Antibody mutations against an XkdX family protein

A helix-borne histidine is the most distinctive residue of this site, since both chains of the starting antibody Fv reach it. The target is an XkdX family protein from Lactobacillaceae, and the site also includes the rest of that helix, the loop before it and a short polar patch later in the sequence. All structures and binding effects here are inferred by computation, not observed.

Target sequence: MELTATDYEILKAIYTGRVSSGTPVNHFVDYCDNVIGGDPKPLVAAGYIVTDHNEINGLTEKGTKAYEAHAAQESNS

Starting Fv: VH: EVQLQESGAELMKPGASVKISCKATGYTFTSYEMEWIKQRPGHSLEWIGEIDPEDGDTYYNEKVKGKVTFTADASSNTAYMQLSSLTSEDSAVYYCARMGSSDYYWGQGTTLTVSS VL: DIELTQSPATLSVTPGDSVSLSCRASQSVNVFLHWYQQKSHESPRLLIKYANKLQSGIPSRFSGSGSGTDFTLSINSVETEDFGVYFCQQIHRYPLTFGGGTKLDIK

Backbone model:
């Protein structure tokens, strides 16, 4: 799966704690749409984001590594 | 056009049970959770819980544990909330609501009066 | 449960006045806070999402601010149709909770 700029902003929101563990999935989806302009559902389905009974529960290892690699690339120059 | 149409007002006796319906039109019923909200006269809104109509998964406010049961019927695009062992504390307006990416949609409210 | 405390409970004003309504959370909700207006015998009307996102069709005299635990709904130059009860709601954590409301009355 090829991640877009908005996908990385979604991962960032979870990674940095702006969206903390325990946030309801349906309200996280709405937040992503209204604040970021993206859709987190493909990221959940592709194994980037952990959910636990209707709640966001952090990033998977895959998600964490994807964001960290992206962030390292953004900070180089 | 998205619409949520709730069942009509109910006058019930203490100890009875009641089932309130919420019929959805104008969107894919199974794509969004249905929220239920209680409002007693002169009080704030109280979130009761939600149901995912796709698989029937529910999340209840702990305060209503054992009082309410949510169900959904995808064939009729209708969500239901059943209240059991009614008391005067259950007298309220009950709303169904669907949240989405741009707008929230609310039913018109169902007034429940529990009176001896 | 995250408790939302609204103040004042009642606010009496003359049309044309500007007002600010307070909502305080018992713990941080980041920006996961909505504002609603409810008139007598009506369903709640969503005014503002995520602390400061004005909803389509809501007059620009309404605005919201805040993050974390302290939030404000402002109405610039109150009009007669603005009288009613205003609720805040947090959607940061289950159970979802609402504030006790502020009643905006005509003086």
């Amino acid at each position: 799966m090829e991640l877009t700029a908005t996908d990385y902003e979604i991962l960032k929101a979870i990674y940095t704690g702006r969206v903390s563990s325990g946030t309801p999935v349906n309200h996280f989806v709405d937040y992503c749409d209204n604040v970021i302009g993206g859709d987190p559902k493909p990221l959940v389905a592709a194994g980037y984001i952990v959910t636990d009974h209707n709640e966001i529960n952090g990033l998977t290892e895959k998600g964490t590594k994807a964001y960290e690699a992206h962030a390292a690339q953004e900070s180089n120059s | 056009e998205v619409q949520l149409q709730e069942s009509g007002a109910e006058l019930m006796k203490p100890g009875a049970s009641v089932k309130i319906s919420c019929k959805a039109t104008g969107y894919t019923f199974t794509s969004y959770e249905m929220e239920w909200i209680k409002q007693r006269p002169g009080h704030s809104l109280e979130w009761i819980g939600e149901i995912d109509p796709e698989d029937g998964d529910t999340y209840y406010n702990e305060k209503v544990k054992g009082k309410v049961t949510f169900t959904a019927d995808a064939s009729s695009n209708t969500a239901y909330m059943q209240l059991s062992s009614l008391t005067s504390e259950d007298s309220a307006v009950y709303y169904c609501a669907r949240m989405g990416s741009s707008d929230y949609y609310w039913g018109q409210g169902t007034t429940l009066t529990v009176s001896s | 449960d995250i408790e939302l405390t609204q103040s004042p409970a009642t606010l009496s004003v003359t049309p044309g006045d500007s007002v600010s309504l307070s909502c305080r959370a018992s713990q941080s909700v980041n920006v996961f806070l909505h504002w609603y207006q409810q008139k007598s015998h009506e369903s709640p009307r969503l005014l503002i999402k995520y602390a400061n996102k004005l909803q389509s069709g809501i007059p620009s005299r309404f605005s919201g601010s805040g993050s974390g635990t302290d939030f404000t709904l402002s109405i610039n130059s109150v009009e007669t149709e603005d009288f009613g009860v205003y609720f805040c709601q947090q959607i940061h954590r289950y159970p979802l909770t609402f504030g006790g409301g502020t009643k905006l009355d005509i003086k």

Numbering is sequential along each chain, which makes that histidine target His27. Each mutant is built on and compared with the template, meaning the best design so far.

1. Light-chain Lys49Gln decreases predicted affinity. This framework lysine forms a salt bridge with target Asp30, whereas neutral glutamine only grazes target Asn34. New hydrogen bonds appear elsewhere, but apparently do not make up for the missing charge pair.

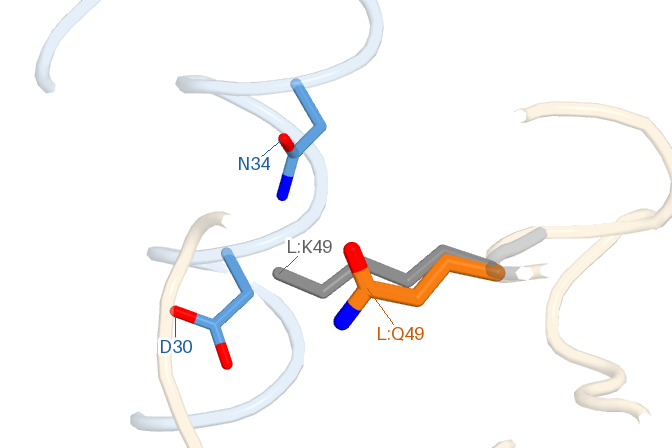
Light-chain Lys49Gln near target Asp30 and Asn34, with the old side chain gray, the new one orange and target residues blue. Only one of the repeated predictions is pictured each time, with dashes for its possible hydrogen bonds; the text follows the consensus of the predictions, so the two can differ.

2. Light-chain Phe32Ala, in CDR-L1, scores below the template. The phenyl ring lies against target Val19, Thr23 and Tyr31, spanning loop and helix. Alanine keeps no steady contact, so the likely cost is lost hydrophobic packing.

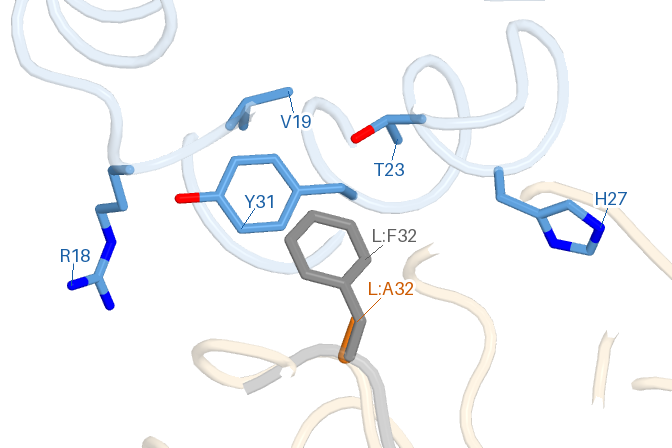
Light-chain Phe32Ala with target Val19, Thr23 and Tyr31.

3. Light-chain Asn30Glu is computed to be unfavorable. This CDR-L1 residue trades a hydrogen bond to the target Arg18 backbone for contact with target Val19 and hydrogen bonds to Ser20. Heavy-chain Asp57 also loses its bond to target His53, but these mixed changes do not clearly explain the result.

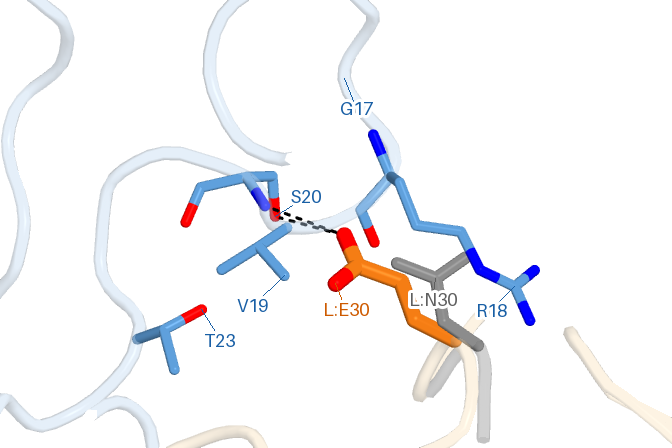
Light-chain Asn30Glu beside target Arg18, Val19 and Ser20.

4. With light-chain Ile91Tyr, in CDR-L3, predicted affinity decreases. Tyrosine still touches target His27 and adds contact with Asp30, but heavy-chain Met99 leaves target His27 and heavy-chain Glu50 loses its hydrogen bond to target Asn26. The larger ring may push the helix away from the heavy chain.

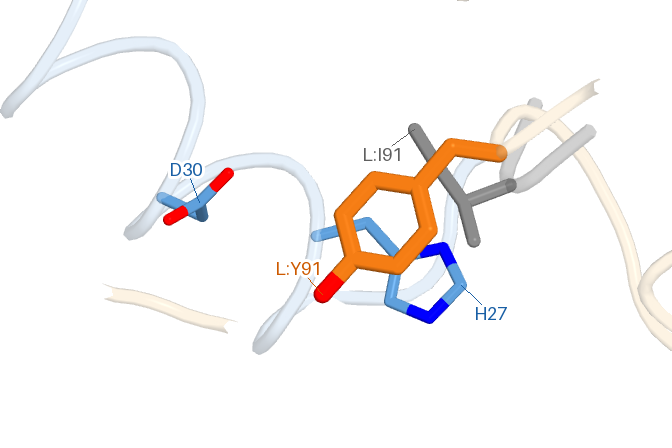
Light-chain Ile91Tyr with target His27 and Asp30.

5. Light-chain Lys49His is predicted to be damaging. Histidine rests against target Asn34 and forms no salt bridge with Asp30. It is mostly uncharged at neutral pH, which again suggests that this template benefits from the charge pair.

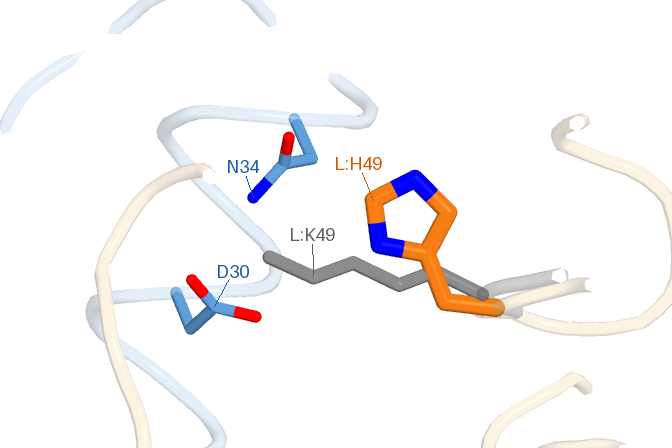
Light-chain Lys49His near target Asp30 and Asn34.

6. Heavy-chain Tyr59Trp, in CDR-H2, scores below the template. Tyrosine leans on target His53, while tryptophan finds no stable contact, and heavy-chain Asp57 loses its hydrogen bond to the same histidine. The bulkier indole probably fits this patch poorly.

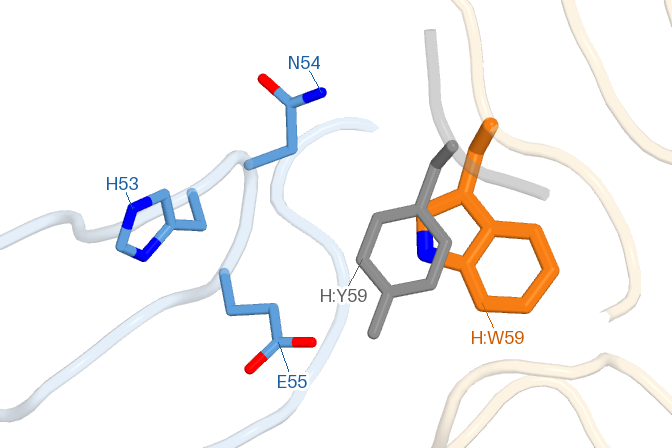
Heavy-chain Tyr59Trp with target His53, Asn54 and Glu55.

7. Light-chain Ile91His is computed to be strongly unfavorable. Isoleucine gives target His27 a nonpolar surface, and a polar ring may be hard to bury there. The mutant complex cannot be modelled reliably, so that explanation is tentative.

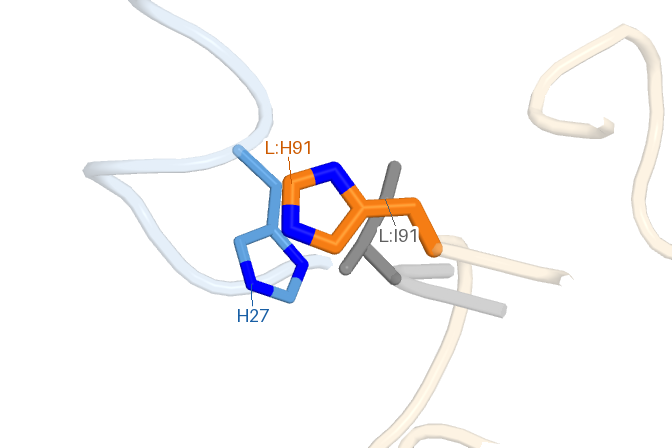
Light-chain Ile91His and target His27.

8. Heavy-chain Ser101Gly, in CDR-H3, increases predicted affinity and joins the template. Serine touches target Asp33 and bonds through its backbone to target Asn34, whereas the glycine backbone bonds to target Asp30. Glycine's small size and flexibility may let the loop settle against the helix. The gain comes despite losses elsewhere, including the salt bridge from light-chain Lys49 to target Asp30.

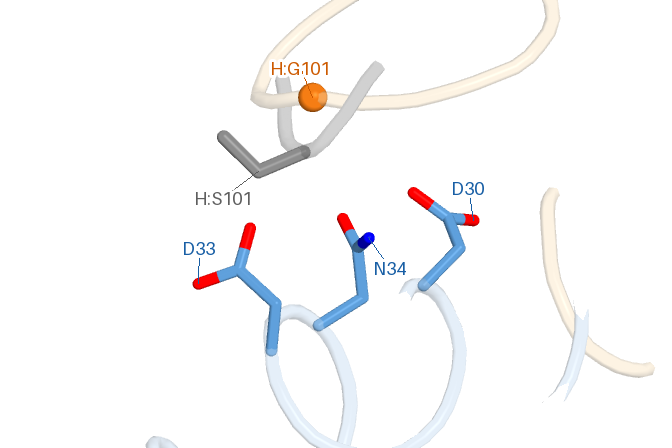
Heavy-chain Ser101Gly beside target Asp30, Asp33 and Asn34.

9. Light-chain Phe32Tyr scores far below the new template. Only a hydroxyl is added, but the space among target Val19, Thr23 and Tyr31 may not accommodate it. No dependable model of the complex emerges to check this.

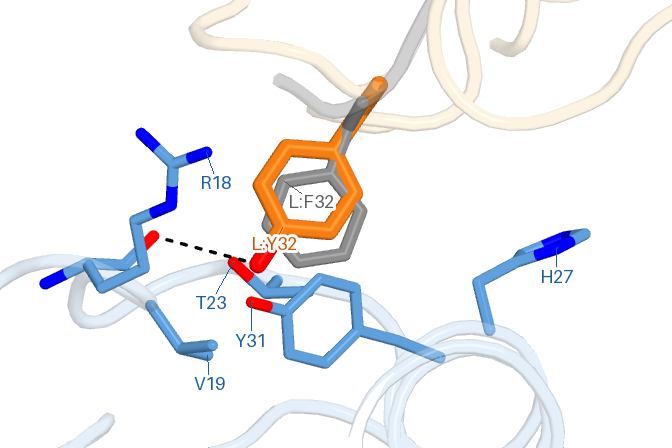
Light-chain Phe32Tyr with target Val19, Thr23 and Tyr31.

10. Light-chain Lys49Ser is predicted to be tolerated, scoring about level with the template, which keeps lysine. Here lysine hydrogen-bonds to target Asn34, and serine makes no lasting contact. With the salt bridge already gone, the lysine seems to matter less, a reminder that a residue's value can depend on its background.

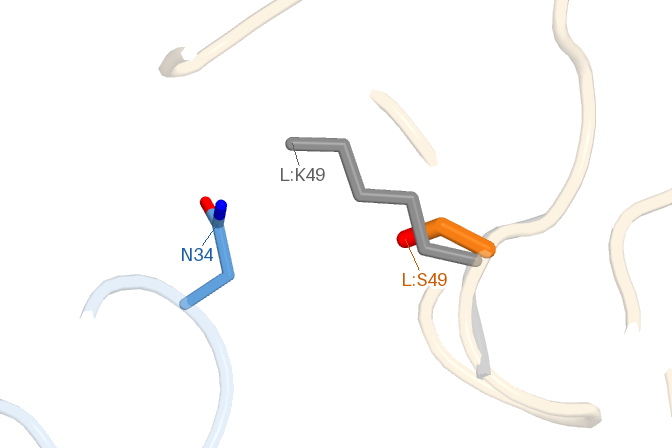
Light-chain Lys49Ser near target Asn34.

11. Light-chain Tyr94Arg, in CDR-L3, sharply decreases predicted affinity. Tyrosine lies against target Pro24 and Glu55. Arginine keeps only the proline contact and does not pair with the glutamate, while heavy-chain hydrogen bonds to target Asn26 and Asn54 disappear. A flat ring seems more useful here than a complementary charge.

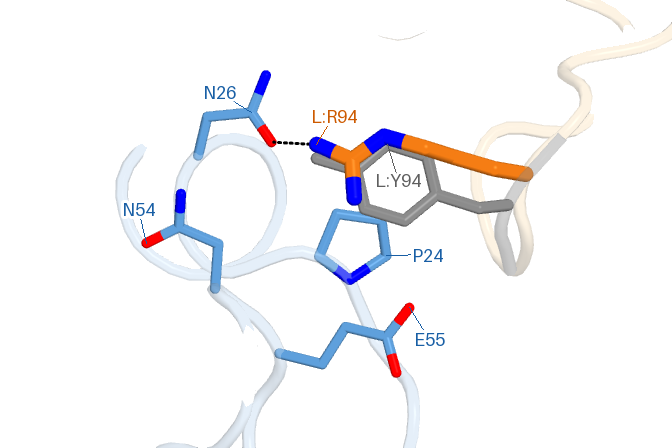
Light-chain Tyr94Arg with target Pro24, Asn26, Asn54 and Glu55.

12. Heavy-chain Gly101Leu is predicted to be severely damaging. Leucine touches target Val29 and Asp30, but the backbone bond to that aspartate goes, as does one from heavy-chain Tyr104. Although the light-chain Lys49 salt bridge returns, the added bulk probably prevents the loop's close approach.

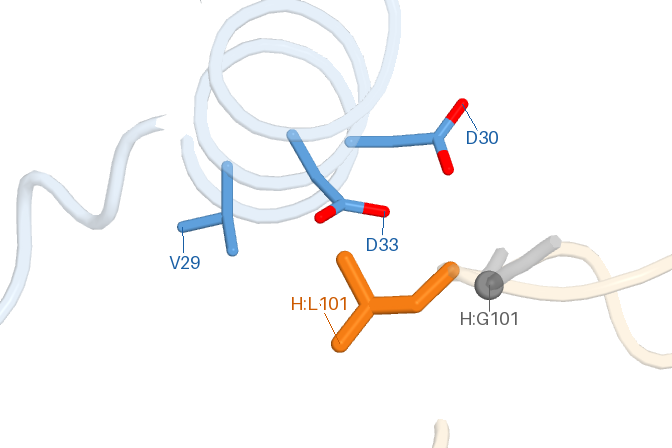
Heavy-chain Gly101Leu beside target Val29, Asp30 and Asp33.

13. Light-chain Arg93Val, in CDR-L3, is computed to be unfavorable. Arginine hydrogen-bonds to target Ser20 and the Ser21 backbone, while valine merely brushes target Gly22 and Pro24. A short nonpolar side chain cannot supply those bonds, which likely explains the drop.

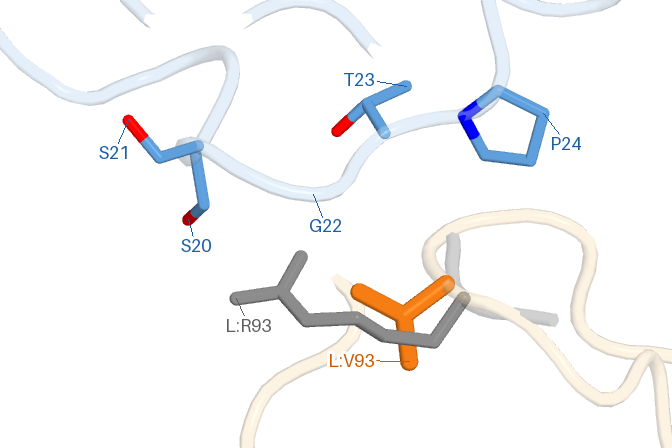
Light-chain Arg93Val along target Ser20 to Pro24.

14. With light-chain His92Asn, predicted affinity increases greatly, and the mutation is carried forward. The template's histidine hydrogen-bonds only to target Ser20. Asparagine keeps that bond and engages target Thr23 through both side chain and backbone, although light-chain Arg93 lets go of target Ser20. The compact amide appears to suit this hydroxyl-rich loop.

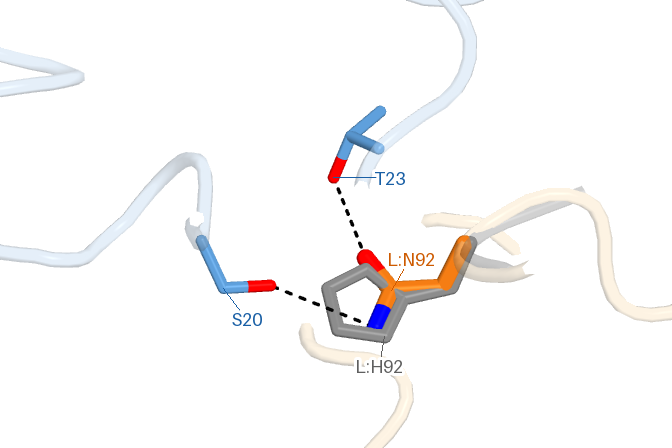
Light-chain His92Asn with target Ser20 and Thr23.

15. Light-chain Phe32Ile scores far below the updated template. Isoleucine retains target Tyr31 but loses Val19 and Thr23, and hydrogen bonds to target Asn26 and the His27 backbone vanish elsewhere. Taken with alanine and tyrosine, this suggests a need for a flat, entirely nonpolar ring.

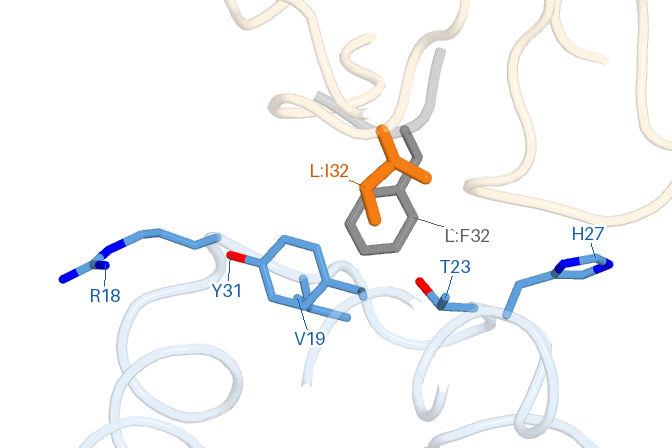
Light-chain Phe32Ile with target Val19, Thr23 and Tyr31.

16. Light-chain Tyr94Asn decreases predicted affinity. In this template tyrosine covers target Pro24, Asn54 and Glu55, whereas asparagine hardly reaches the proline. Aromatic rings stack well against proline, which may be why both replacements fall short.

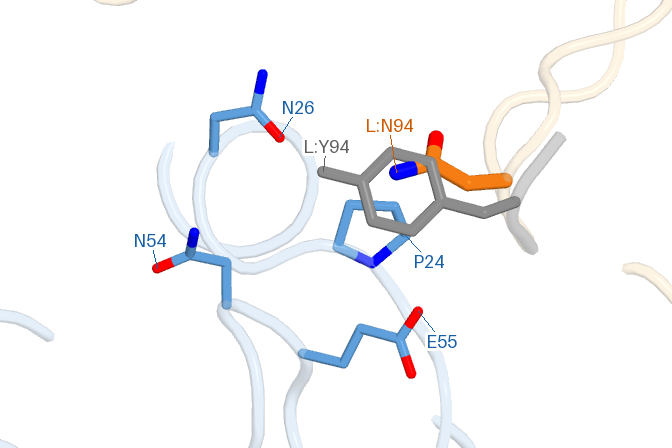
Light-chain Tyr94Asn with target Pro24, Asn54 and Glu55.

17. Light-chain Ile91Val is predicted to be advantageous and is kept. Both side chains sit against target His27, so the contacts do not explain the gain. A tight nonpolar space would fit this result and those for tyrosine and histidine.

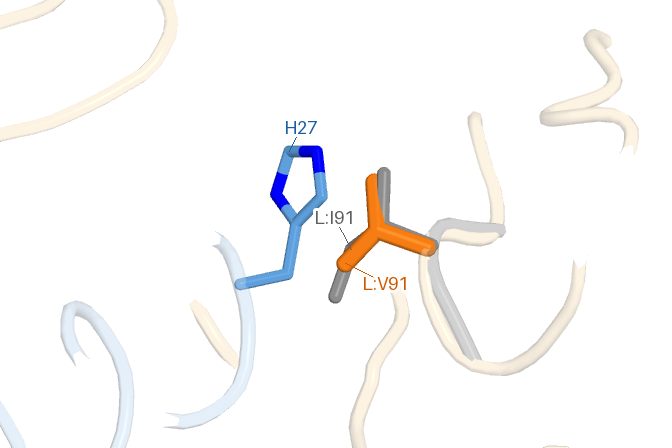
Light-chain Ile91Val and target His27.

The best design combines heavy-chain Ser101Gly with light-chain His92Asn and Ile91Val. It scores far above the starting Fv, and its interface is modelled with confidence.

Final Fv: VH: EVQLQESGAELMKPGASVKISCKATGYTFTSYEMEWIKQRPGHSLEWIGEIDPEDGDTYYNEKVKGKVTFTADASSNTAYMQLSSLTSEDSAVYYCARMGGSDYYWGQGTTLTVSS VL: DIELTQSPATLSVTPGDSVSLSCRASQSVNVFLHWYQQKSHESPRLLIKYANKLQSGIPSRFSGSGSGTDFTLSINSVETEDFGVYFCQQVNRYPLTFGGGTKLDIK

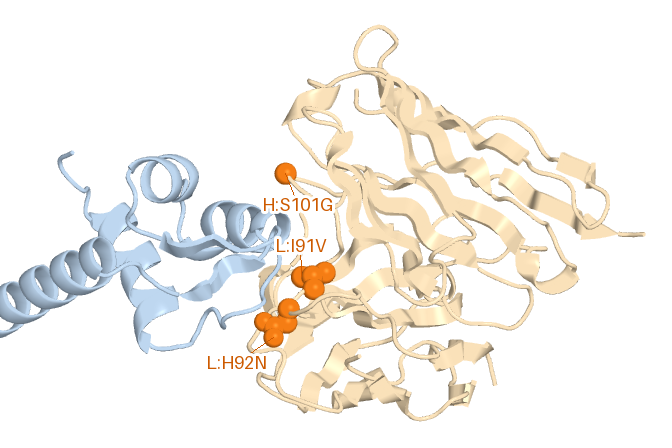
The final complex, with the target pale blue, the antibody pale orange and the mutated side chains as orange spheres.

Along the target helix, the predictions favor small residues: valine at light-chain 91 against target His27, and glycine at heavy-chain 101 with its backbone bonded to target Asp30. Light-chain Tyr50 also contacts this helix extensively, though no mutant tests it. Along the preceding loop they favor hydrogen-bond donors, namely asparagine at light-chain 30 and 92 and arginine at 93. Much of the packing falls to light-chain Phe32 and Tyr94 and heavy-chain Tyr59, which outscore every replacement tried.

The predictions argue against rings at light-chain 91, bulk at heavy-chain 101, glutamate at light-chain 30, and even conservative aromatic swaps at light-chain 32 or heavy-chain 59. They favor keeping light-chain Lys49 when it pairs with target Asp30, while serine is tolerated once that pairing is absent.